Fitting a minibinder to a patch of arginines and lysines

How does a small protein hold on to a surface crowded with positive charge? Arginine and lysine offer salt bridges, but they are flexible and already well served by water, so a partner has to meet them with suitable chemistry at the right distance. That is the problem posed by a mostly helical site on a putative hydrolase or acyltransferase of the alpha/beta superfamily, from Flavobacteriales. All structures and effects described here are computed predictions, not measurements.

The target sequence: MSSVRTFTFKEVTFHFTSKGSGPAILFLHGFLENKEMWNGIINGLPTALRKITVDLPGHGKSGNIGYIHTMEEMAEMVKALVDKLKLKKVFLVGHSMGGYVALAFAEKHPELVKGLVLMNSTTRADSDQKKKDRDRAIKLVKENHKSFIRNAIPHLFRPKNRRNMLEHVNHVKAEALKTSKQGIIAALEGMKIRDDREVLLHFAPYHFLFIAAKNDPVFPFEVLEDQLQANRVTPCITENGHMAHLEDFETVLTAIKKFVREN

The starting binder, 81 residues long: SKEEERDKVEEARDDASILIEDAEYYSKANIREQAQKIVAIVEASGNKKLIKKVGGADLENATTKAELEKLLKLIEEALAE

Modelled complex:
Amino acid sequence: MSSVRTFTFKEVTFHFTSKGSGPAILFLHGFLENKEMWNGIINGLPTALRKITVDLPGHGKSGNIGYIHTMEEMAEMVKALVDKLKLKKVFLVGHSMGGYVALAFAEKHPELVKGLVLMNSTTRADSDQKKKDRDRAIKLVKENHKSFIRNAIPHLFRPKNRRNMLEHVNHVKAEALKTSKQGIIAALEGMKIRDDREVLLHFAPYHFLFIAAKNDPVFPFEVLEDQLQANRVTPCITENGHMAHLEDFETVLTAIKKFVREN
Amino acid sequence: SKEEERDKVEEARDDASILIEDAEYYSKANIREQAQKIVAIVEASGNKKLIKKVGGADLENATTKAELEKLLKLIEEALAE
Repeated sequence: MSSVRTFTFKEVTFHFTSKGSGPAILFLHGFLENKEMWNGIINGLPTALRKITVDLPGHGKSGNIGYIHTMEEMAEMVKALVDKLKLKKVFLVGHSMGGYVALAFAEKHPELVKGLVLMNSTTRADSDQKKKDRDRAIKLVKENHKSFIRNAIPHLFRPKNRRNMLEHVNHVKAEALKTSKQGIIAALEGMKIRDDREVLLHFAPYHFLFIAAKNDPVFPFEVLEDQLQANRVTPCITENGHMAHLEDFETVLTAIKKFVREN
Repeated sequence: SKEEERDKVEEARDDASILIEDAEYYSKANIREQAQKIVAIVEASGNKKLIKKVGGADLENATTKAELEKLLKLIEEALAE
């Protein structure tokens, strides 16, 4: 059992874990998630890798910084953790929103990046329609954040897996229900205004593992196809939905192990 | 409290909506099992009018999408009051 540790950034307390030794991998959770989502993956990784998880602003047990948590500000919180731990280079693994945070980090601090794993994510900014969807979501959260969460979480899974993995769906829902209304709204605002970072797939000094799911309800696979073809990208295509660390666990674990070994 | 009651009724609505959407992936026995869980949430709410309507229609024994839609309709009517 790894003990939870804390640090301060902008006078706010953030929670993290660090387990193992050797090359460092920093895991970044998505919207409505927390650092505990990585426990299965971490338990499958060698003890000779240092696995670090963190609760991002407004999620898990970490506090709120303000009313908008930009991907850049979350990335600077991650930078403060990297500095605290005196890490010189890290692998980043980002799920969904955590991928946006990882891209923001890697754009600003390329010298600190050994490699970047994007899981169920995108390098592109929101379309105009997606921005409207986020505004609608903010209204729903202000009215009833628990109902918003109860409806959002099952729809992250491939439809058939909502039944087949009902215990996982219920666990993810229960964890998401711990997220504050302020944290949810601040993250939605931050995601809405993020920069497009697709250029990094072509010109960054590091390589990417891009884990993309054929049946992801959030990111239709066809929308991601040209990002998967980029020169610095190793694609990993999974069969199921947005929660690939649960729905395609063995494939995801194997891909991460290989990527870290080869980079 | 009224807030706790309403939260439970909203939870039942949300669970019923998802089950209806996914009904094609469930056997009749699995639907009944999930309907029983939803009705238990309704009972825990303490909304006596809704509890009576759901029980009177025997909806804890629902096995079809149509019966689940009836359950959802009763829950939505309770929320509209």

The binder meets the site mainly through its first helix. Each trial makes several swaps in the baseline, the best design so far, which changes only when a variant beats it. Swaps always refer to the binder.

Trial 1 is p.Asp14Glu+p.Glu21Val+p.Asn30Ser. Asp14 hydrogen-bonds to the target's Ser147 and Asn151 and forms a salt bridge with its Arg150. Glu21 engages target His155 and Arg162, while Asn30, in helix 2, grazes target Arg163. Per the model, the trio probably impairs recognition severely. No reliable pose emerges, so explanations are guesses: glutamate may overshoot Asp14's partners, and valine cannot make Glu21's polar bonds.

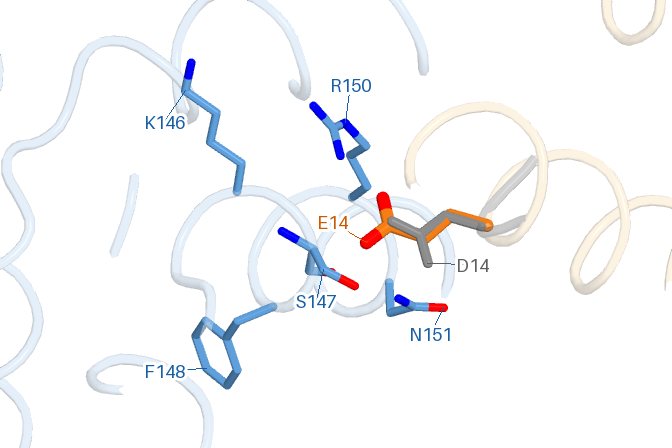
p.Asp14Glu overlaid on the baseline's pose near target Ser147, Arg150 and Asn151, with the old side chain gray, the new one orange and target residues blue. Throughout, dashed lines are the polar contacts of just the one model drawn; the discussion ignores those that don't recur across predictions.

Trial 2 is p.Tyr26Asp+p.Glu43Ala. Tyr26, in the loop after helix 1, rests against target Arg163; Glu43, in helix 2, has no lasting target contact. Our model suggests that the pair greatly hinders recognition. The variant cannot be placed with confidence. An acid looks a natural partner for arginine, but may be a poor substitute for a broad ring.

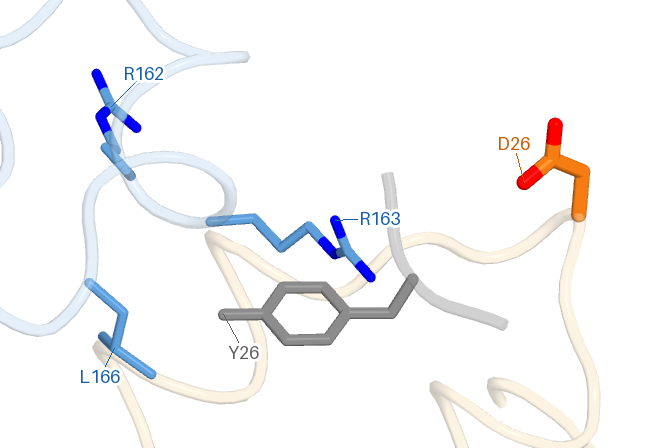
p.Tyr26Asp overlaid on the baseline's pose near target Arg162, Arg163 and Leu166.

Trial 3 is p.Glu10Lys+p.Asn30Glu+p.Gln34Asn. Glu10 hydrogen-bonds to target Asn144, and Asn30 and Gln34 brush target Arg163 and Leu166, respectively. When introduced into this binder, the swaps are predicted to impair binding badly. The docking is uncertain. Lysine brings positive charge toward a positive surface, a plausible but unisolated cause.

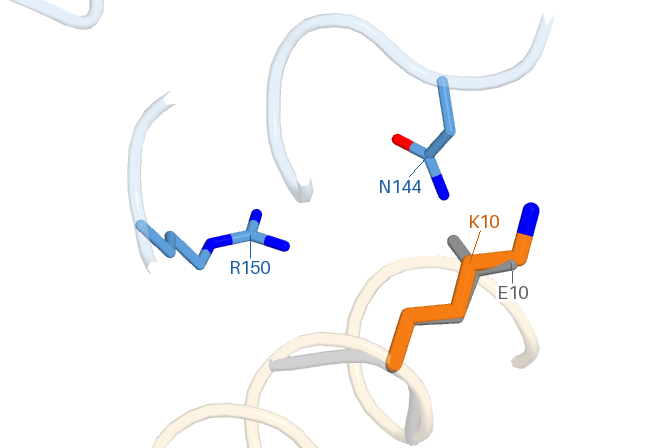
p.Glu10Lys overlaid on the baseline's pose near target Asn144 and Arg150.

Trial 4 is p.Glu10Trp+p.Asp15Leu+p.Ile18Thr. Besides Glu10's hydrogen bond, this involves Asp15's salt bridge to target Lys173 and Ile18's nonpolar contact with target Pro154. Of the two, baseline and variant, the better predicted binder is by far the baseline. The variant has no dependable pose, perhaps because two acids vanish while the proline's partner becomes smaller and more polar.

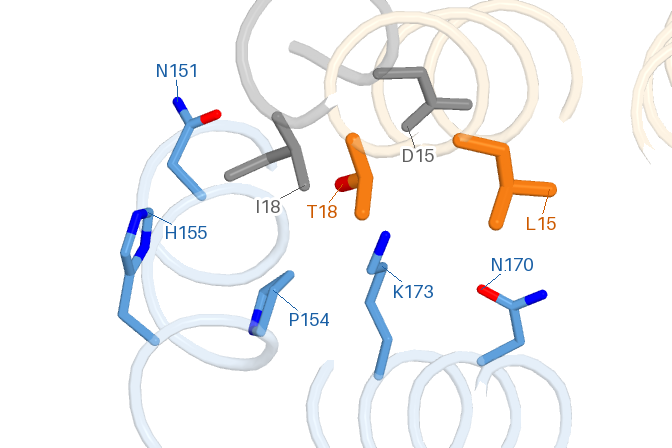
p.Ile18Thr and p.Asp15Leu near target Pro154, His155 and Lys173.

For trial 5, consider p.Asp7Asn+p.Glu11Gly+p.Ile18Val. Asp7 pairs with target Arg150, Glu11 lies against that same arginine, and Ile18 covers target Pro154. Relative to the baseline, predicted affinity is sharply lowered. No trustworthy complex results. Asparagine lacks the charge for a salt bridge, glycine tends to loosen helices, and valine offers less surface; any could contribute.

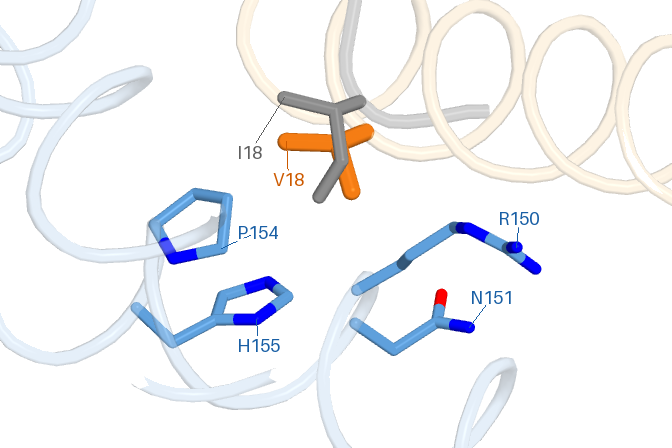
p.Ile18Val near target Arg150, Asn151, Pro154 and His155.

Trial 6 is p.Glu10Ala+p.Asp15Trp, replacing the partners of target Asn144 and Lys173. The variant will presumably show much weaker binding than the baseline, according to the model. Its position is unresolved. As in trial 4, removing both acids may cost too much attraction to this basic site.

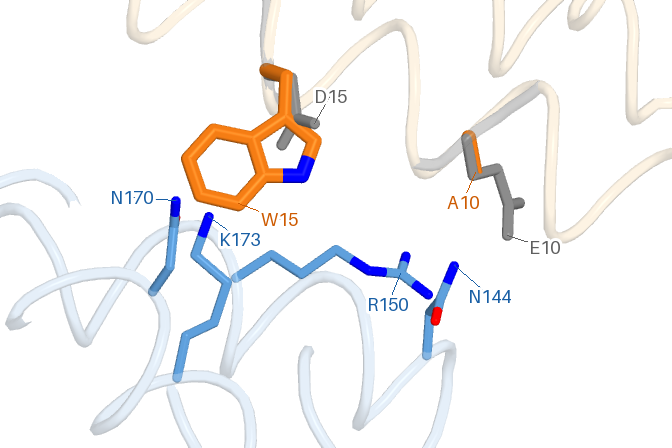
p.Asp15Trp and p.Glu10Ala overlaid on the baseline's pose near target Asn144, Arg150 and Lys173.

Trial 7 is p.Glu11Asp+p.Asp14Phe+p.Tyr25Val. Glu11 and Asp14 both meet target Arg150, and Tyr25 lies over target Pro159 and Lys160. Per the model, these swaps probably do great harm to recognition. The pose is again unreliable. Phenylalanine can reproduce none of Asp14's polar bonds, and valine lacks tyrosine's reach, so both ends of the interface may suffer.

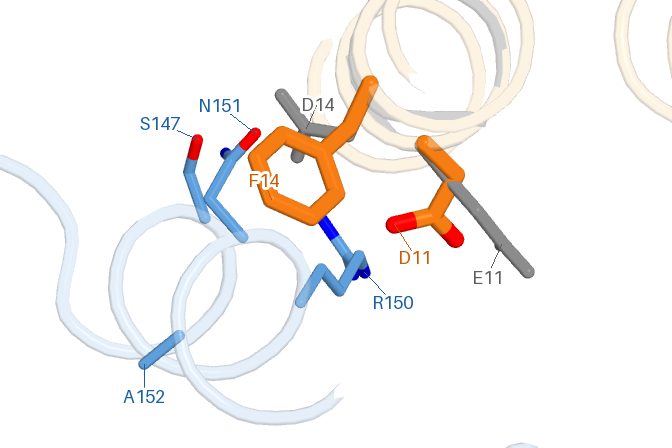
p.Asp14Phe and p.Glu11Asp overlaid on the baseline's pose near target Ser147, Arg150 and Asn151.

Trial 8 is p.Ile18Leu+p.Glu21Thr+p.Tyr26Gln, altering the contacts with target Pro154, with His155 and Arg162, and with Arg163, in that order. Our model suggests that this set strongly hinders recognition. It finds no convincing arrangement. Leucine is a mild change, but it arrives with the loss of both a salt-bridging acid and a ring, so it cannot be judged alone.

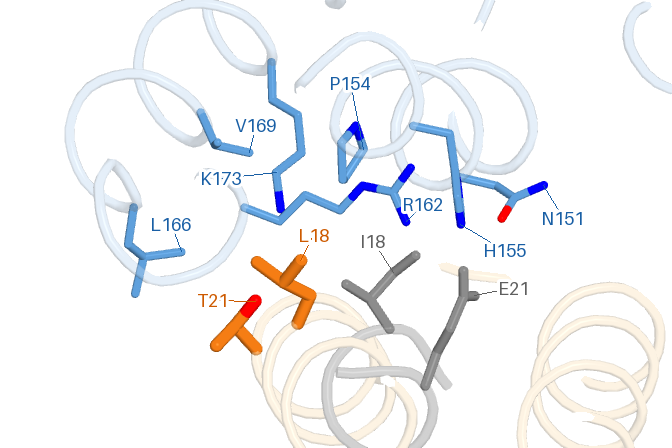
p.Ile18Leu and p.Glu21Thr near target Pro154, His155 and Arg162.

Trial 9 is p.Glu21Gln+p.Tyr26Asp+p.Ser27Asp. Glu21 bridges to target Arg162, Tyr26 leans on target Arg163, and the loop residue Ser27 has no regular partner. When introduced into this binder, the combination is expected to impair binding heavily. No clear pose forms even though the binder becomes more negative, suggesting that the placement of charge matters more than its total.

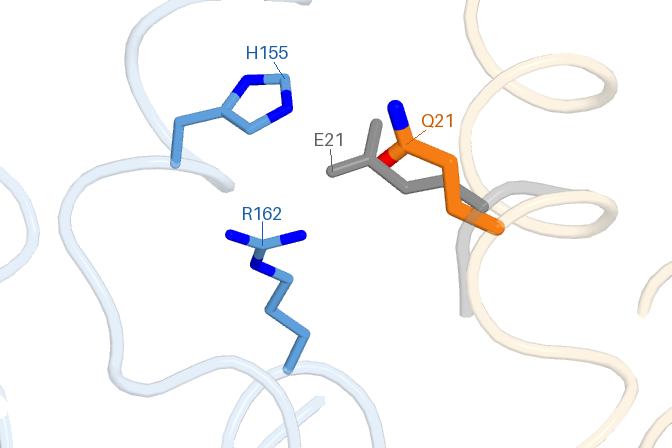
p.Glu21Gln overlaid on the baseline's pose near target His155 and Arg162.

Trial 10 is p.Asp7Glu+p.Arg13Met+p.Glu21Leu. Asp7 and Glu21 pair with target Arg150 and Arg162, and Arg13 hydrogen-bonds to target Ser147. Between baseline and variant, the model prefers the baseline by a wide margin. The variant's placement is doubtful, possibly because two polar contacts give way to greasy side chains.

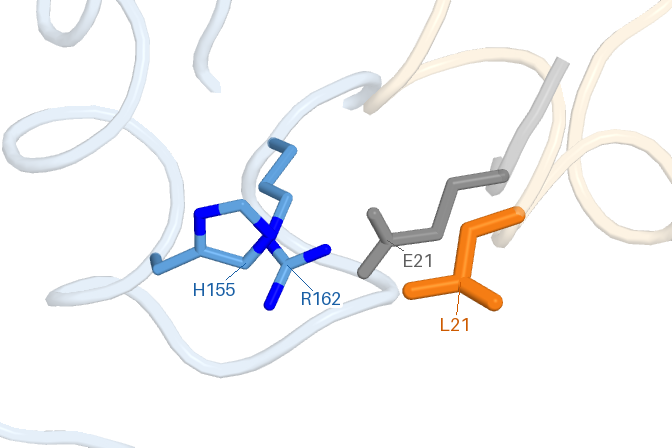
p.Glu21Leu overlaid on the baseline's pose near target His155 and Arg162.

For trial 11, consider p.Ile31Leu+p.Glu60Ala. Neither Ile31, in helix 2, nor Glu60, in a loop, touches the target consistently. Relative to the baseline, predicted affinity is raised, and both swaps are carried forward. The new residues also stay clear of the target, so contacts do not explain the gain. An effect on the binder's own fold is conceivable.

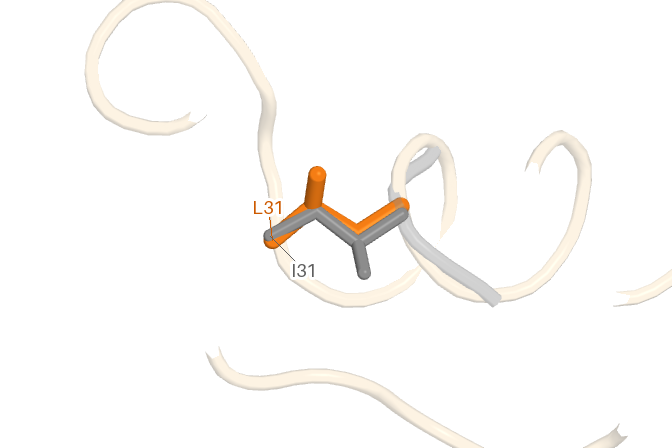
p.Ile31Leu, with no target residue close enough to draw.

Trial 12 is p.Lys28Pro+p.Asn30Glu+p.Glu43Lys, all in helix 2. Only Asn30 reaches the target, just skimming its Arg163. The modelled variant will presumably bind more strongly than the baseline, and it takes over that role. Glu30 now forms a salt bridge with Arg163, while Pro28 and Lys43 make no stable target contact. The bridge is the likeliest reason, though it is not isolated. The same glutamate appears in trial 3, where its companions or the older background may have masked a benefit.

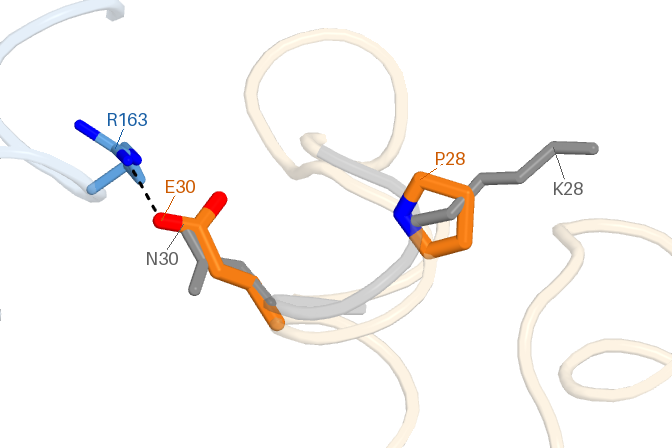
p.Asn30Glu and p.Lys28Pro, shown with target Arg163.

Trial 13 is p.Ile18Val+p.Tyr26Phe, trimming a methyl group from the partner of target Pro154 and a hydroxyl from the ring beside target Arg163. Per the model, the pair probably impairs recognition a great deal. Yet Val18 and Phe26 keep those same partners, so the contacts leave the size of the drop unexplained. The fit at one or both positions may be exacting.

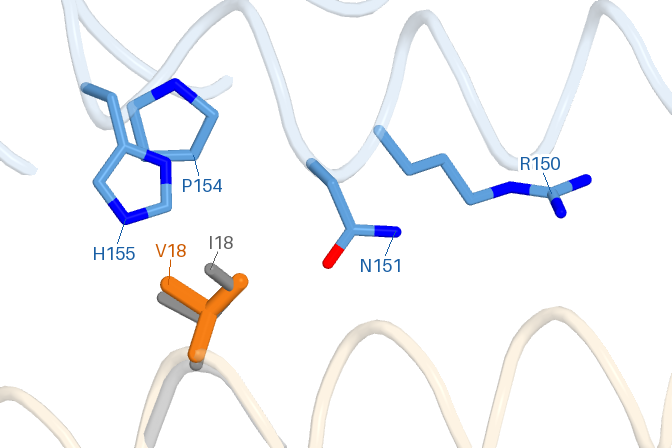
p.Ile18Val beside target Pro154, with Arg150, Asn151 and His155 also drawn.

Trial 14 is p.Asp7Glu+p.Glu11Gln+p.Glu30Phe. In this baseline Asp7 bridges to both Lys146 and Arg150 of the target, Glu11 lies along Arg150, and Glu30 pairs with target Arg163. Our model suggests that the swaps hinder recognition severely. Gln11 preserves its contact, but Glu7 keeps only Lys146, and Phe30 touches Arg163 with no charge to pair. The binder's Asp22 also stops nestling against target Arg162, and its Tyr25 leaves target Pro159 and Lys160. Losing salt bridges at both ends may shift the whole helix.

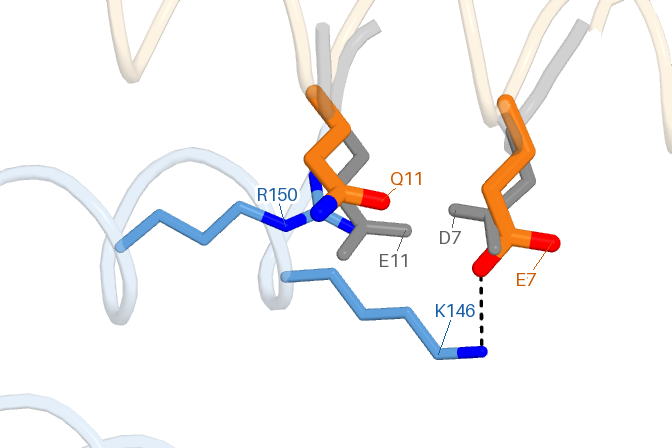
p.Asp7Glu and p.Glu11Gln near target Lys146 and Arg150.

Trial 15 is p.Asp7Ser+p.Ile18Asp+p.Glu21Thr. The old residues meet target Lys146 and Arg150, Pro154, and His155 and Arg162, respectively. When introduced into this binder, the swaps are predicted to weaken binding drastically. No credible pose remains. Two salt-bridging acids are gone, and the new one probably faces a nonpolar proline ring that cannot compensate its charge.

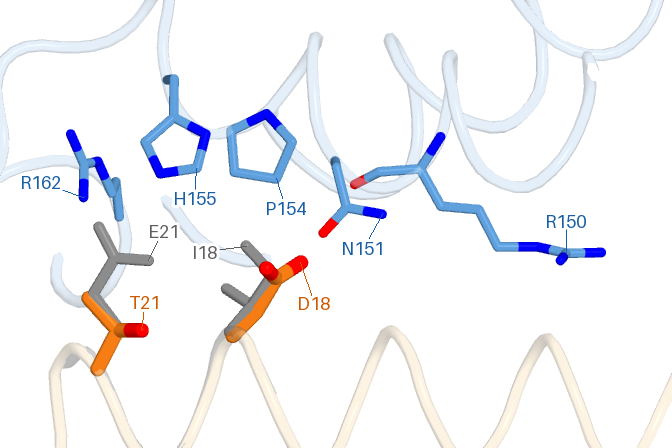
p.Ile18Asp and p.Glu21Thr overlaid on the baseline's pose near target Pro154, His155 and Arg162.

Trial 16 is p.Glu10Asn+p.Glu11Gln+p.Arg32Lys. Glu10 hydrogen-bonds to target Asn144, Glu11 flanks target Arg150, and Arg32, in helix 2, has no persistent target contact. Of the two designs, the better predicted binder is the variant, which becomes the baseline. Asn10 trades the hydrogen bond for glancing contact with target Asn144, Ser147 and Arg150, Gln11 stays against Arg150, and Lys32 remains off the interface. Nothing here clearly explains the gain. Neither acid formed a salt bridge, which may be why amides can replace them, and why the trouble in trials 4 and 6 more likely involves Asp15 or the nonpolar replacements than Glu10's charge.

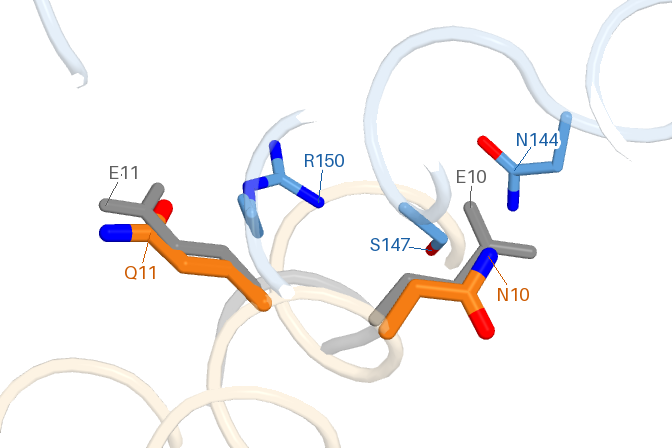
p.Glu10Asn and p.Glu11Gln near target Asn144, Ser147 and Arg150.

For trial 17, consider p.Tyr26Asn+p.Glu30Asp. Both old residues meet target Arg163, one with a ring and one through a salt bridge. Relative to the baseline, computed affinity is greatly lowered. Asn26 still touches the arginine and Asp30 retains the bridge, but the binder's Tyr25 loses its own contact with Arg163. Shorter side chains may hold that arginine less snugly, or in a different position.

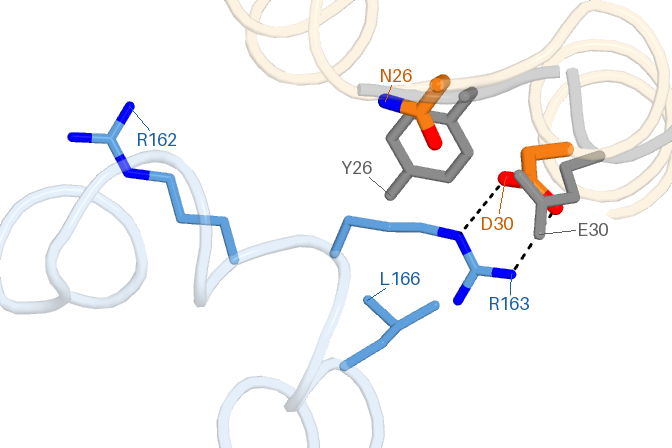
p.Tyr26Asn and p.Glu30Asp near target Arg162, Arg163 and Leu166.

The best design overall is the trial 16 variant, which carries the swaps of trials 11, 12 and 16. It has a confidently modelled interface and is predicted to bind far better than the start.

Its sequence: SKEEERDKVNQARDDASILIEDAEYYSPAELKEQAQKIVAIVKASGNKKLIKKVGGADLANATTKAELEKLLKLIEEALAE

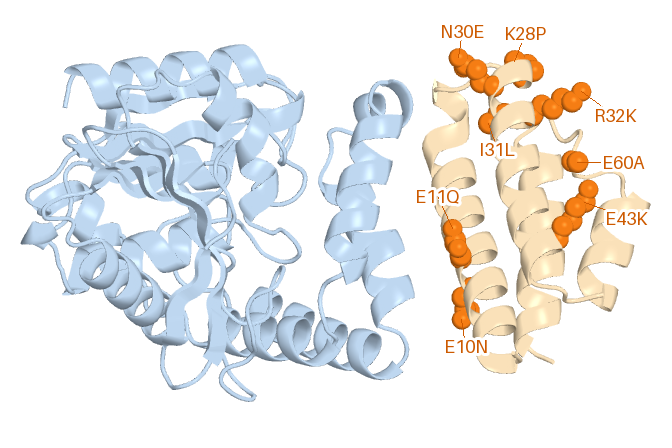
The final complex, with the target pale blue, the binder pale orange and side chains that differ from the start as orange spheres.

For this target, the predictions favor acids placed against specific basic residues. Binder Asp7 serves target Lys146 and Arg150, Asp14 serves Arg150 while hydrogen-bonding to Ser147 and Asn151, and Asp15 serves Lys173. Further along, binder Glu21 and Asp22 share target Arg162, with Glu21 also bonding to His155, and Glu30 reaches Arg163. Binder Arg13 adds a hydrogen bond to target Ser147, and neutral amides suit positions 10 and 11.

The predictions also favor well-fitted hydrophobic and aromatic surface: binder Ile18 on target Pro154, Tyr25 across Pro159, Lys160 and Arg163, and Tyr26 against Arg163. They argue against neutralizing the salt-bridging acids, changing their length, adding acids indiscriminately, or replacing the isoleucine and tyrosines, even with close relatives. Because every swap comes in a group, these are patterns across trials, and no single residue's contribution is established.